Designing a nanobody against an archaeal HNH endonuclease

The target is an HNH endonuclease from Archaea, possibly a single domain of the full protein.

Target sequence: MHKYKVPRQEEKCVICDRLRESESLYCKYHRLAYERLKSGYNEWRKRKKNITWSKYLDVVYNNKYTGKWIKEVIEGIRRGKHEGKT

The binder is a nanobody (VHH) of 118 residues, and it starts as: QVQLQESGGGLVQAGGSLRLSCAASGSVSSIDIMGWYRQAPGKEREFVAAIFSGGGTAYADSVKGRFTISRDNAKNTVYLQMNSLKPEDTAVYYCAVDSVKRPGGLYWGQGTQVTVSS

In silico complex, binder last:
Amino acid sequence: MHKYKVPRQEEKCVICDRLRESESLYCKYHRLAYERLKSGYNEWRKRKKNITWSKYLDVVYNNKYTGKWIKEVIEGIRRGKHEGKT
Amino acid sequence: QVQLQESGGGLVQAGGSLRLSCAASGSVSSIDIMGWYRQAPGKEREFVAAIFSGGGTAYADSVKGRFTISRDNAKNTVYLQMNSLKPEDTAVYYCAVDSVKRPGGLYWGQGTQVTVSS
Repeated sequence: MHKYKVPRQEEKCVICDRLRESESLYCKYHRLAYERLKSGYNEWRKRKKNITWSKYLDVVYNNKYTGKWIKEVIEGIRRGKHEGKT
Repeated sequence: QVQLQESGGGLVQAGGSLRLSCAASGSVSSIDIMGWYRQAPGKEREFVAAIFSGGGTAYADSVKGRFTISRDNAKNTVYLQMNSLKPEDTAVYYCAVDSVKRPGGLYWGQGTQVTVSS
């Protein structure tokens, strides 16, 4: 099914202006970043079983070698893309 | 493995309200994202709302200002408060969660029917 229109907010990635993938909150690039983040967490858990997701995200976020896409995903998990003010 | 139980669907008149609930059990400490999708007959499943483990939220434009997502982490339960319902909100609503334990660890509920009559 073809569409020729500007993506509406409900079709966009929660982080950027790209279209989100089917049944995902994210576009292709942020979805891959999210899966890489999960994969890294699960590798870390094998060696350090007590690390929480929240602590892992903090460590990764503060690592200077962590890419922008992964940092943007972490920012969304912590704050989300929400209306902001009430 | 995560298992999901949805409740709260039903028939309601336009302008009315419903509150959906979805309780997660099993490996609940690994859940990051809890959310809701919906599917109307003949249409693709579409995103409605999500809430992250850190408290971030996201909403589809079609429901902003009318629907509110929340979660109770102690009960591992996500809620969708649906106000000012319209006939176009009629759909099967699915609870969905993402488990960080496994790559691609998305789990789906069985769905609950919401029908909004005019």

The site on the target combines loop residues, including V14, S24, L25 and Y26, with helical residues, including Y34, E35, K38, W53 and I77. Numbering runs sequentially along each chain and follows no antibody scheme. All structures and binding effects described here are computed predictions, not laboratory measurements. Each round edits the running best, which at first is the starting design.

1. The edit is S99->W in CDR3, where the serine only grazes target K38. In the presence of S99->W, predicted binding to the target appears enhanced, and the variant becomes the running best. The backbone of W99 hydrogen-bonds to target K38. Elsewhere, binder D32, Y37 and F47 gain contacts with target I77, S24 and V14 respectively, while binder V100 leaves target K38. Since the new bond uses the backbone, the tryptophan may help by shaping the loop.

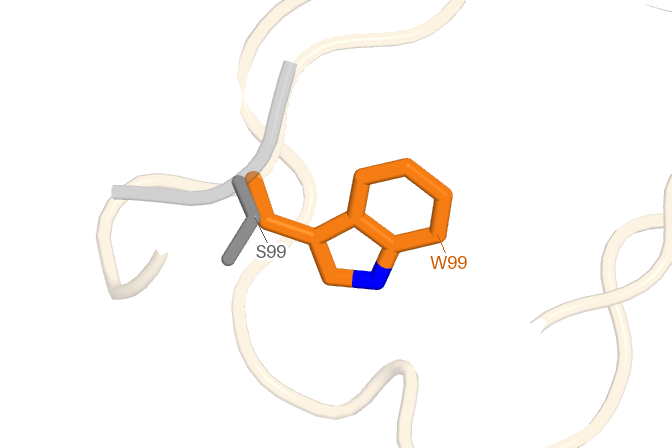
S99->W, with the old side chain gray and the new one orange; target residues, blue in close-ups, are too distant to be drawn here. Each close-up shows one of several predicted models, with close polar atoms joined by dashes; some don't hold up in repeat predictions, and the text doesn't count them.

2. The edit is G104->Y in CDR3, where the glycine backbone hydrogen-bonds to target E35 and K38. Checked in silico, it looks like a large downgrade and is set aside. The tyrosine lies against target K38 and hydrogen-bonds to that residue's backbone and to target N42. The bond to target E35 disappears, along with the contacts that binder D32, Y37 and F47 have just gained. In this loop, accommodating the ring seems to disturb the wider interface.

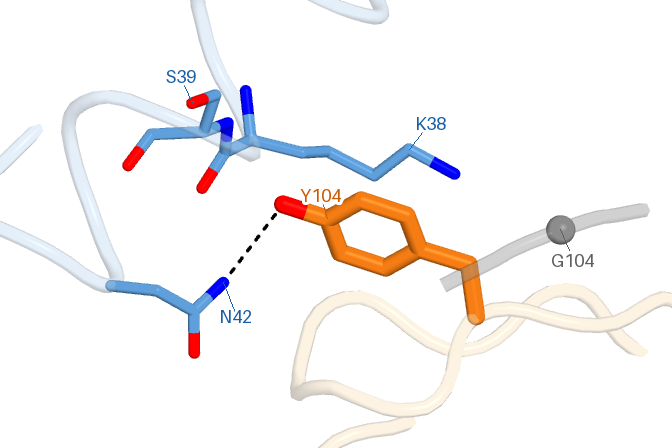
G104->Y near target K38, S39 and N42, with the old binder laid onto the new pose.

3. The edits are D32->F + I33->Y in CDR1. The aspartate hydrogen-bonds to target Y34 and W53, and the isoleucine rests against target L25 and Y34. This variant is one to drop, as it is predicted to bind far worse. It has no reliable placement on the target. Lost hydrogen bonds and crowding by the rings are both plausible causes.

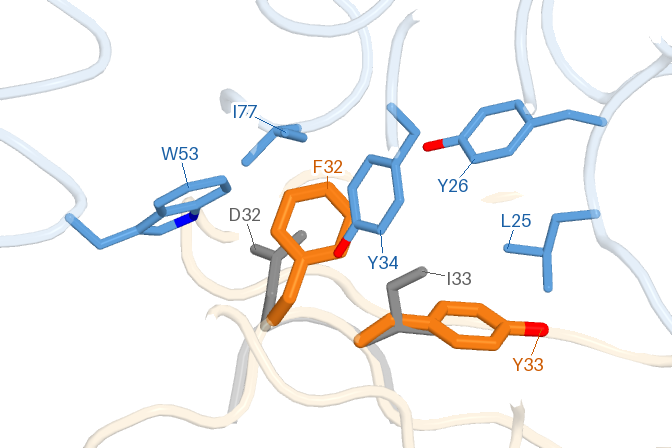
D32->F + I33->Y laid onto the earlier pose, near target L25, Y34 and W53.

4. The edit is A50->Y in CDR2, where the alanine sits against target L25. If you make this edit, predicted binding goes down sharply, so the alanine stays. No trustworthy bound arrangement emerges. The likely explanation is that a space suited to a methyl group cannot hold a phenol ring.

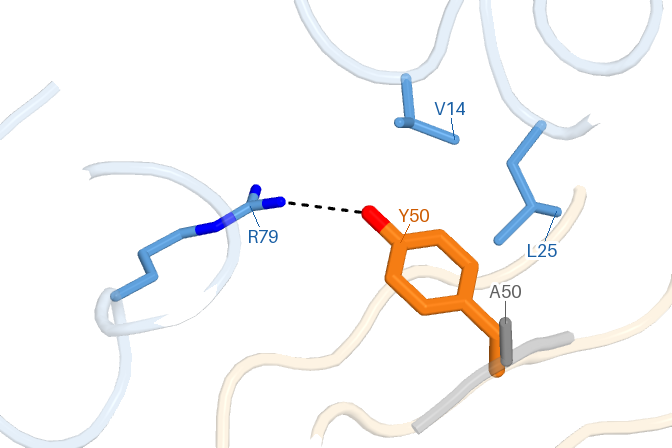
A50->Y with target V14, L25 and R79.

5. The edits are V28->I + F52->W. The valine in CDR1 has no steady target contact, while the phenylalanine in CDR2 lies against target L25, Y26, G76 and I77. With this pair, modelled binding appears enhanced, and both edits are carried forward. Binder I28 still has no steady partner. Binder W52 covers target V14, L25, Y26 and I77 and hydrogen-bonds to Y26. An indole offers a broader surface and an NH donor, which could explain the gain, although neither edit is tested alone.

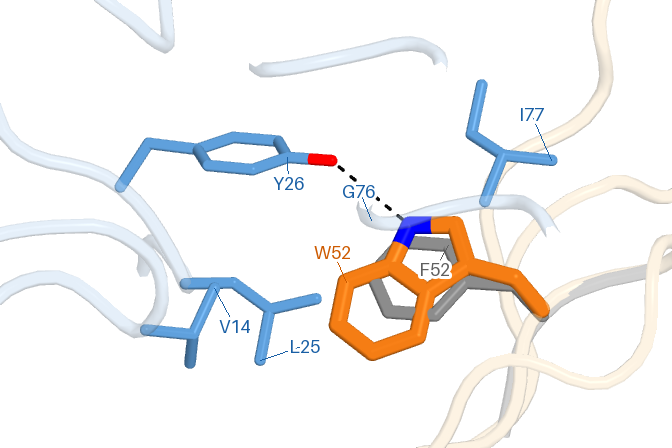
F52->W with target V14, L25, Y26 and I77.

6. The edits are K101->L + G105->R in CDR3. The lysine touches target R45 despite their shared positive charge, and the glycine brushes target E35. In silico, the pair looks like a large downgrade and is discarded. The leucine finds no steady contact, the arginine lands against the positive target R31 and bonds to the backbone of target S22, and binder W99 loses its bond to target K38. Lost packing, new repulsion or both may be responsible.

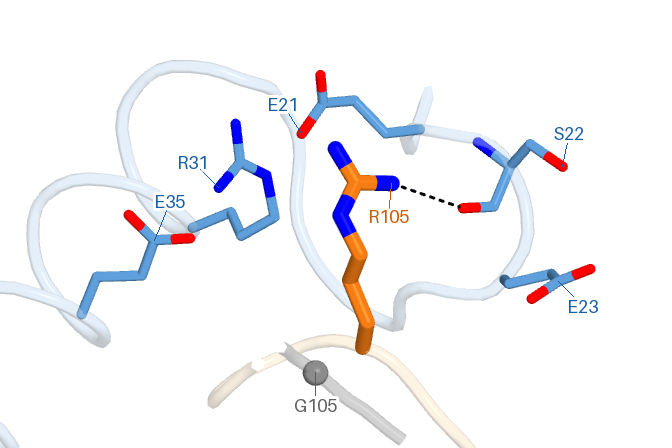
G105->R with target S22, R31 and E35.

7. The edits are D32->Y + G56->V. The aspartate bonds to target Y34 and W53, and the glycine, in CDR2, makes a backbone-to-backbone hydrogen bond with target I77. The variant is dropped, with much weaker binding predicted and no dependable pose. Tyrosine may be too large for the aspartate's role, and valine may resist a backbone shape that glycine adopts easily.

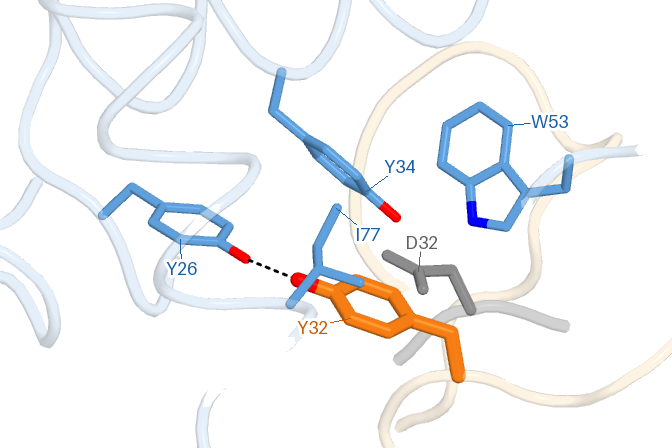
D32->Y with target Y26, Y34, W53 and I77.

8. The edits are G56->D + G104->P. Binder G56 pairs with the backbone of target I77, while binder G104 now only skims target E35. If you make these edits, expected binding falls steeply, and the running best stands. The complex cannot be modelled with confidence. Both edits restrict backbone freedom, so either loop could be distorted.

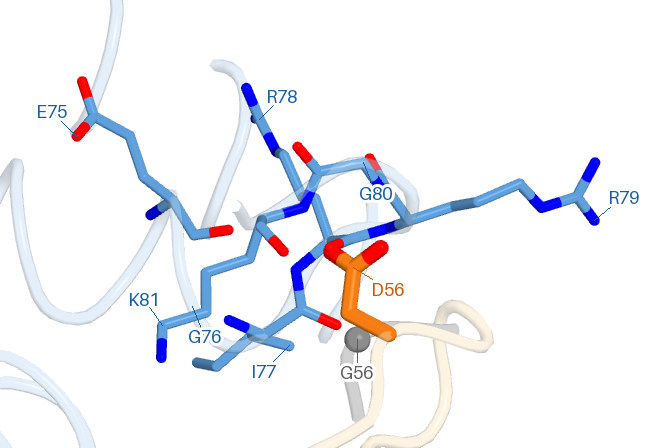
G56->D laid onto the earlier pose, near target G76, I77, R78 and R79.

9. The edits are K101->G + P103->I + G104->Y in CDR3. The lysine contacts target R45, the proline lightly touches target E35 and K38, and the glycine grazes E35. In their presence, predicted binding appears essentially unaffected, and the running best is retained. The binder shifts, with neither I103 nor Y104 steadily touching the target. Salt bridges form from binder D32 to target K38 and from binder R45 to target E11, perhaps offsetting lost CDR1 contacts with target W53 and Y34.

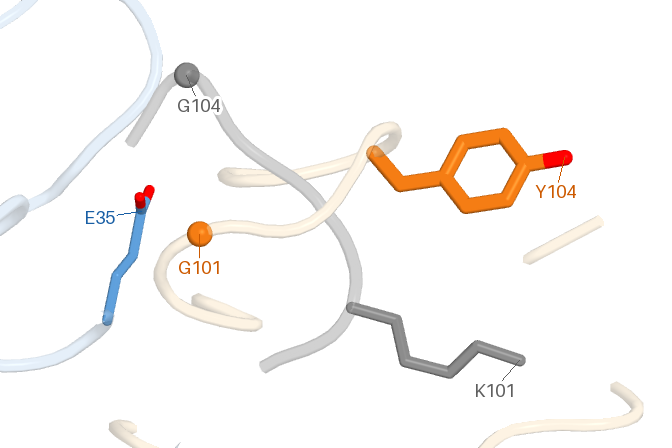
K101->G + G104->Y near target E35, with the old binder laid onto the new pose.

10. The edits are D98->T + L106->V in CDR3. The aspartate forms a salt bridge with target K38, touches target Y34 and lies near the like charge of target E35. The leucine brushes target E23 and S24. Checked computationally, this looks like a major downgrade and is not kept. No convincing pose is found. Threonine cannot form the salt bridge, a plausible cause, though the valine may contribute.

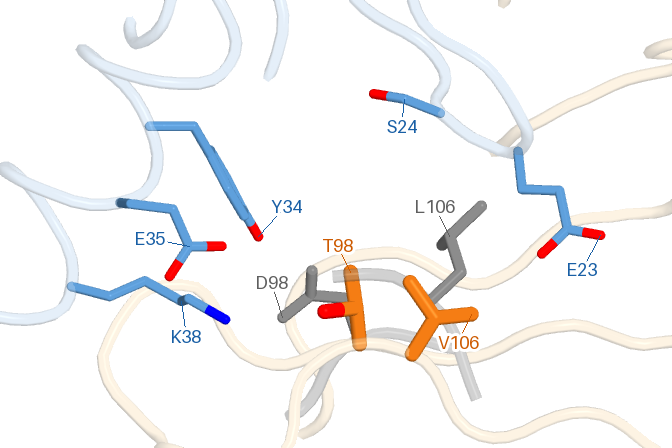
D98->T + L106->V laid onto the earlier pose, near target E23, S24, Y34 and K38.

11. The edit is D98->E, which keeps the charge that pairs with target K38 and adds one methylene group. The variant is predicted to bind far worse and is dropped. The glutamate hydrogen-bonds instead to target S24 and the backbone of target L25. The pose shifts, so that binder D32 leaves target W53 and pairs with K38. Charge alone is apparently insufficient here, and reach seems to matter too.

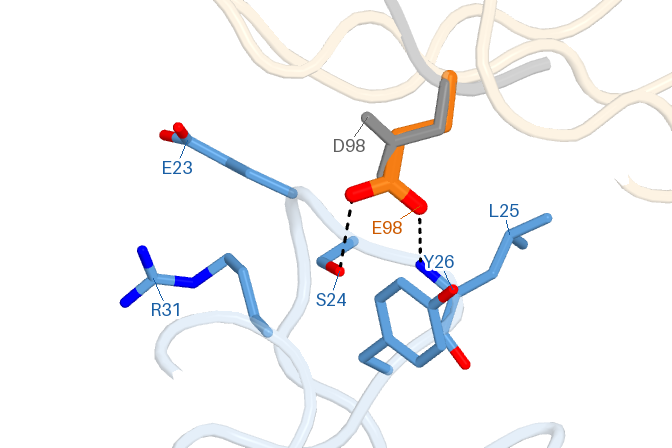
D98->E near target S24, L25 and Y26, with the old binder laid onto the new pose.

12. The edits are G54->P + D98->Y. The glycine, in CDR2, bonds to the backbone of target I77, and the aspartate pairs with target K38. If you make both edits, computed binding goes far down, so neither is kept. In a shifted pose, the proline meets target W53 and the tyrosine lies across target S24, L25 and Y26. Both original bonds are gone, as are CDR1 contacts with target W53 and Y34, suggesting that one or both old residues help position the binder.

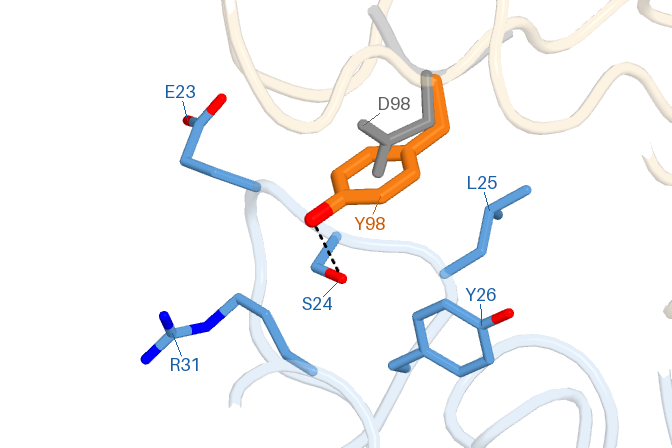
D98->Y near target S24, L25 and Y26, with the old binder laid onto the new pose.

13. The edits are D32->W + W52->M + R102->L. The aspartate bonds to target Y34 and W53, the tryptophan covers the patch around target Y26, and the CDR3 arginine bonds through its backbone to target K38. With these edits, predicted binding appears greatly diminished, and the running best stands. The binder's placement is uncertain, and with all three CDRs altered, no single cause can be assigned.

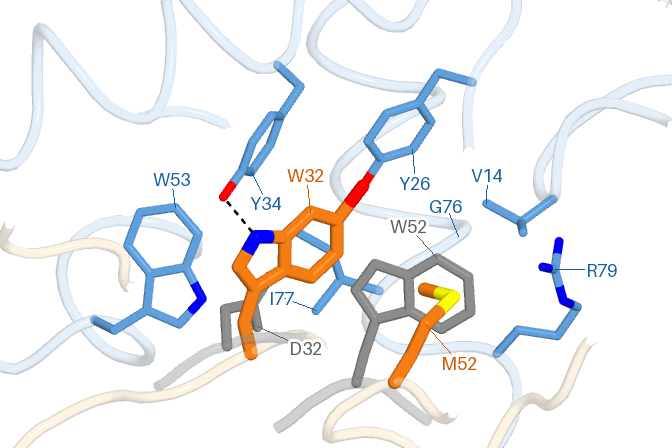
D32->W + W52->M with target V14, Y26, Y34, W53 and I77.

14. The edits are P103->I + G104->Y + G105->R. All three old residues lightly touch target E35, and the proline also grazes target K38. Checked in silico, the trio looks like an upgrade and becomes the running best. Binder Y104 nestles among target S24, Y26, R31, Y34 and E35, hydrogen-bonding to S24 and the backbone of target L25. Binder D98 gains a bond to target Y34 and is no longer close to E35. Binder I103 and R105 make little or no contact. Since the same tyrosine brings no gain in rounds 2 and 9, its neighbors may be steering it into this pocket.

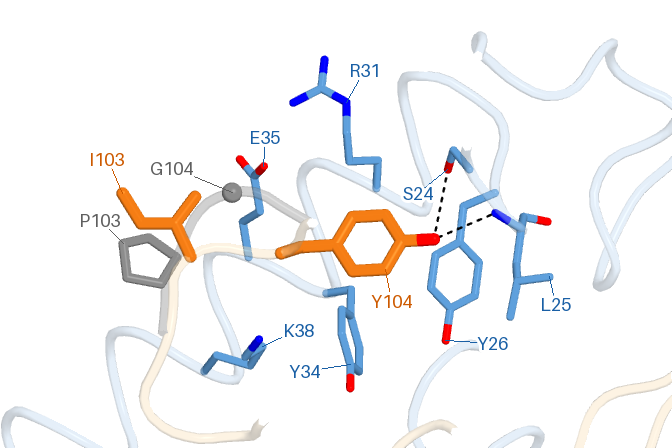
P103->I + G104->Y with target S24, L25, Y26, R31, Y34 and E35.

15. The edits are G54->N + L106->I. The glycine now bonds to the backbones of target I77 and R79, and the leucine skims target E23, S24 and L25. This variant is one to drop, with far poorer predicted binding and no reliable pose. Asparagine may upset the CDR2 turn, though an effect of isoleucine on CDR3 cannot be excluded.

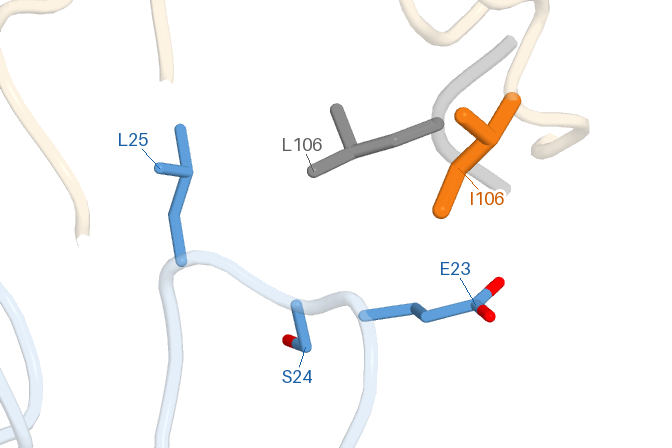
L106->I laid onto the earlier pose, near target E23, S24 and L25.

16. The edit is R102->H, at a residue whose backbone hydrogen-bonds to target K38. If you make it, predicted binding goes down, so the arginine stays. Histidine preserves that bond, but binder K101 loses contact with target R45, and binder Y104 loses its bond to target S24. The arginine probably acts indirectly, through the shape of CDR3.

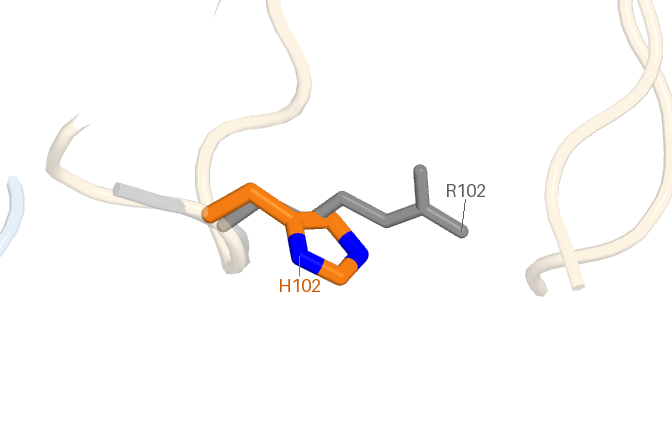
R102->H, with no target residue close enough to be drawn.

17. The edits are G54->W + V100->N + K101->Q. The glycine bonds to target I77 and R79, the CDR3 valine rests on target Y41 and W53, and the lysine touches target R45. In their presence, modelled binding appears severely diminished, and they are discarded. No credible pose is available to explain why. Bulk in the CDR2 turn and a polar amide facing aromatic rings are both candidates.

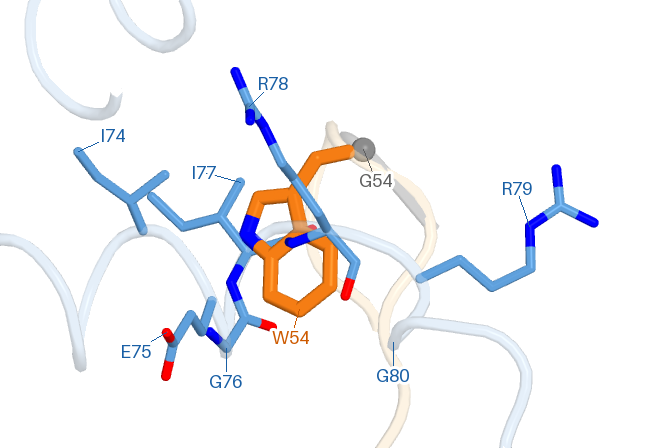
G54->W laid onto the earlier pose, near target G76, I77, R78 and R79.

18. The edits are W52->M + S53->A + Y104->W. The tryptophan covers and bonds to target Y26, the CDR2 serine hydrogen-bonds to target W53, and the tyrosine fills the pocket beside target S24. In silico, this looks like a large downgrade and is not kept. The pose shifts, with binder M52 still on target V14 and Y26, binder A53 on target I77, and binder W104 displaced toward target L32 and E35. The old side-chain hydrogen bonds vanish, and binder G55 and G56 lose their bonds to target I77. These losses together probably outweigh the new contacts.

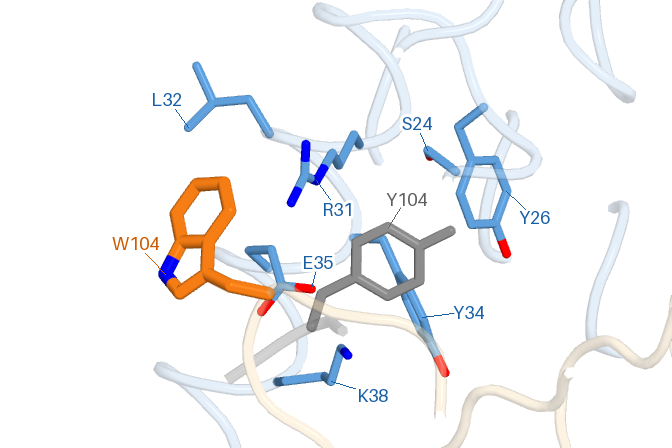
Y104->W with target S24, R31, L32 and E35.

The overall best is the design from round 14, carrying V28->I + F52->W + S99->W + P103->I + G104->Y + G105->R. It is predicted to bind far better than the start, and its interface is modelled with confidence.

Final sequence: QVQLQESGGGLVQAGGSLRLSCAASGSISSIDIMGWYRQAPGKEREFVAAIWSGGGTAYADSVKGRFTISRDNAKNTVYLQMNSLKPEDTAVYYCAVDWVKRIYRLYWGQGTQVTVSS

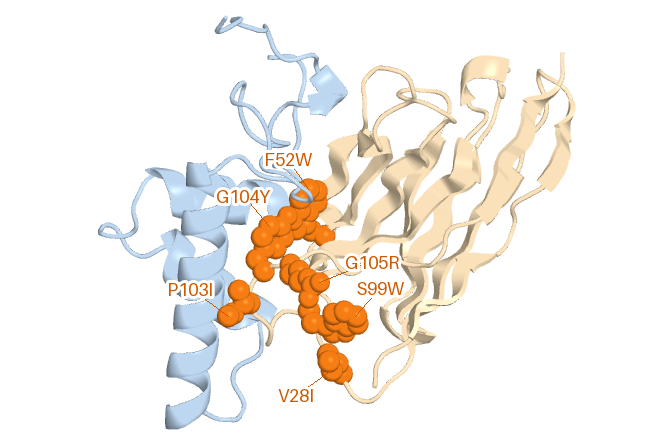
The whole final complex, with the target pale blue, the binder pale orange and the side chains that differ from the start as orange spheres.

Against this target, the predictions favor a binder that covers the hydrophobic patch of target V14, L25, Y26 and I77, using tryptophan at binder position 52 with I33, F47 and a small A50 alongside. They favor glycines at binder positions 54 to 56 for backbone pairing with target I77 and R79. Short acidic side chains suit binder position 32, which bonds to target Y34 and W53, and position 98, which pairs with target K38.

In CDR3, the predictions favor W99 and R102, apparently for loop shape, and retain the nonpolar V100 against target Y41 and W53. Tyrosine at binder position 104 reaches its pocket in the design where I103 and R105 flank it, so the three are best carried together. The clearest things to avoid in the binder are a large ring at 50, a longer acid at 98 and histidine at 102. Aromatics at 32 and replacements for G54 or G56 also look unfavorable, although that evidence comes only from combined edits.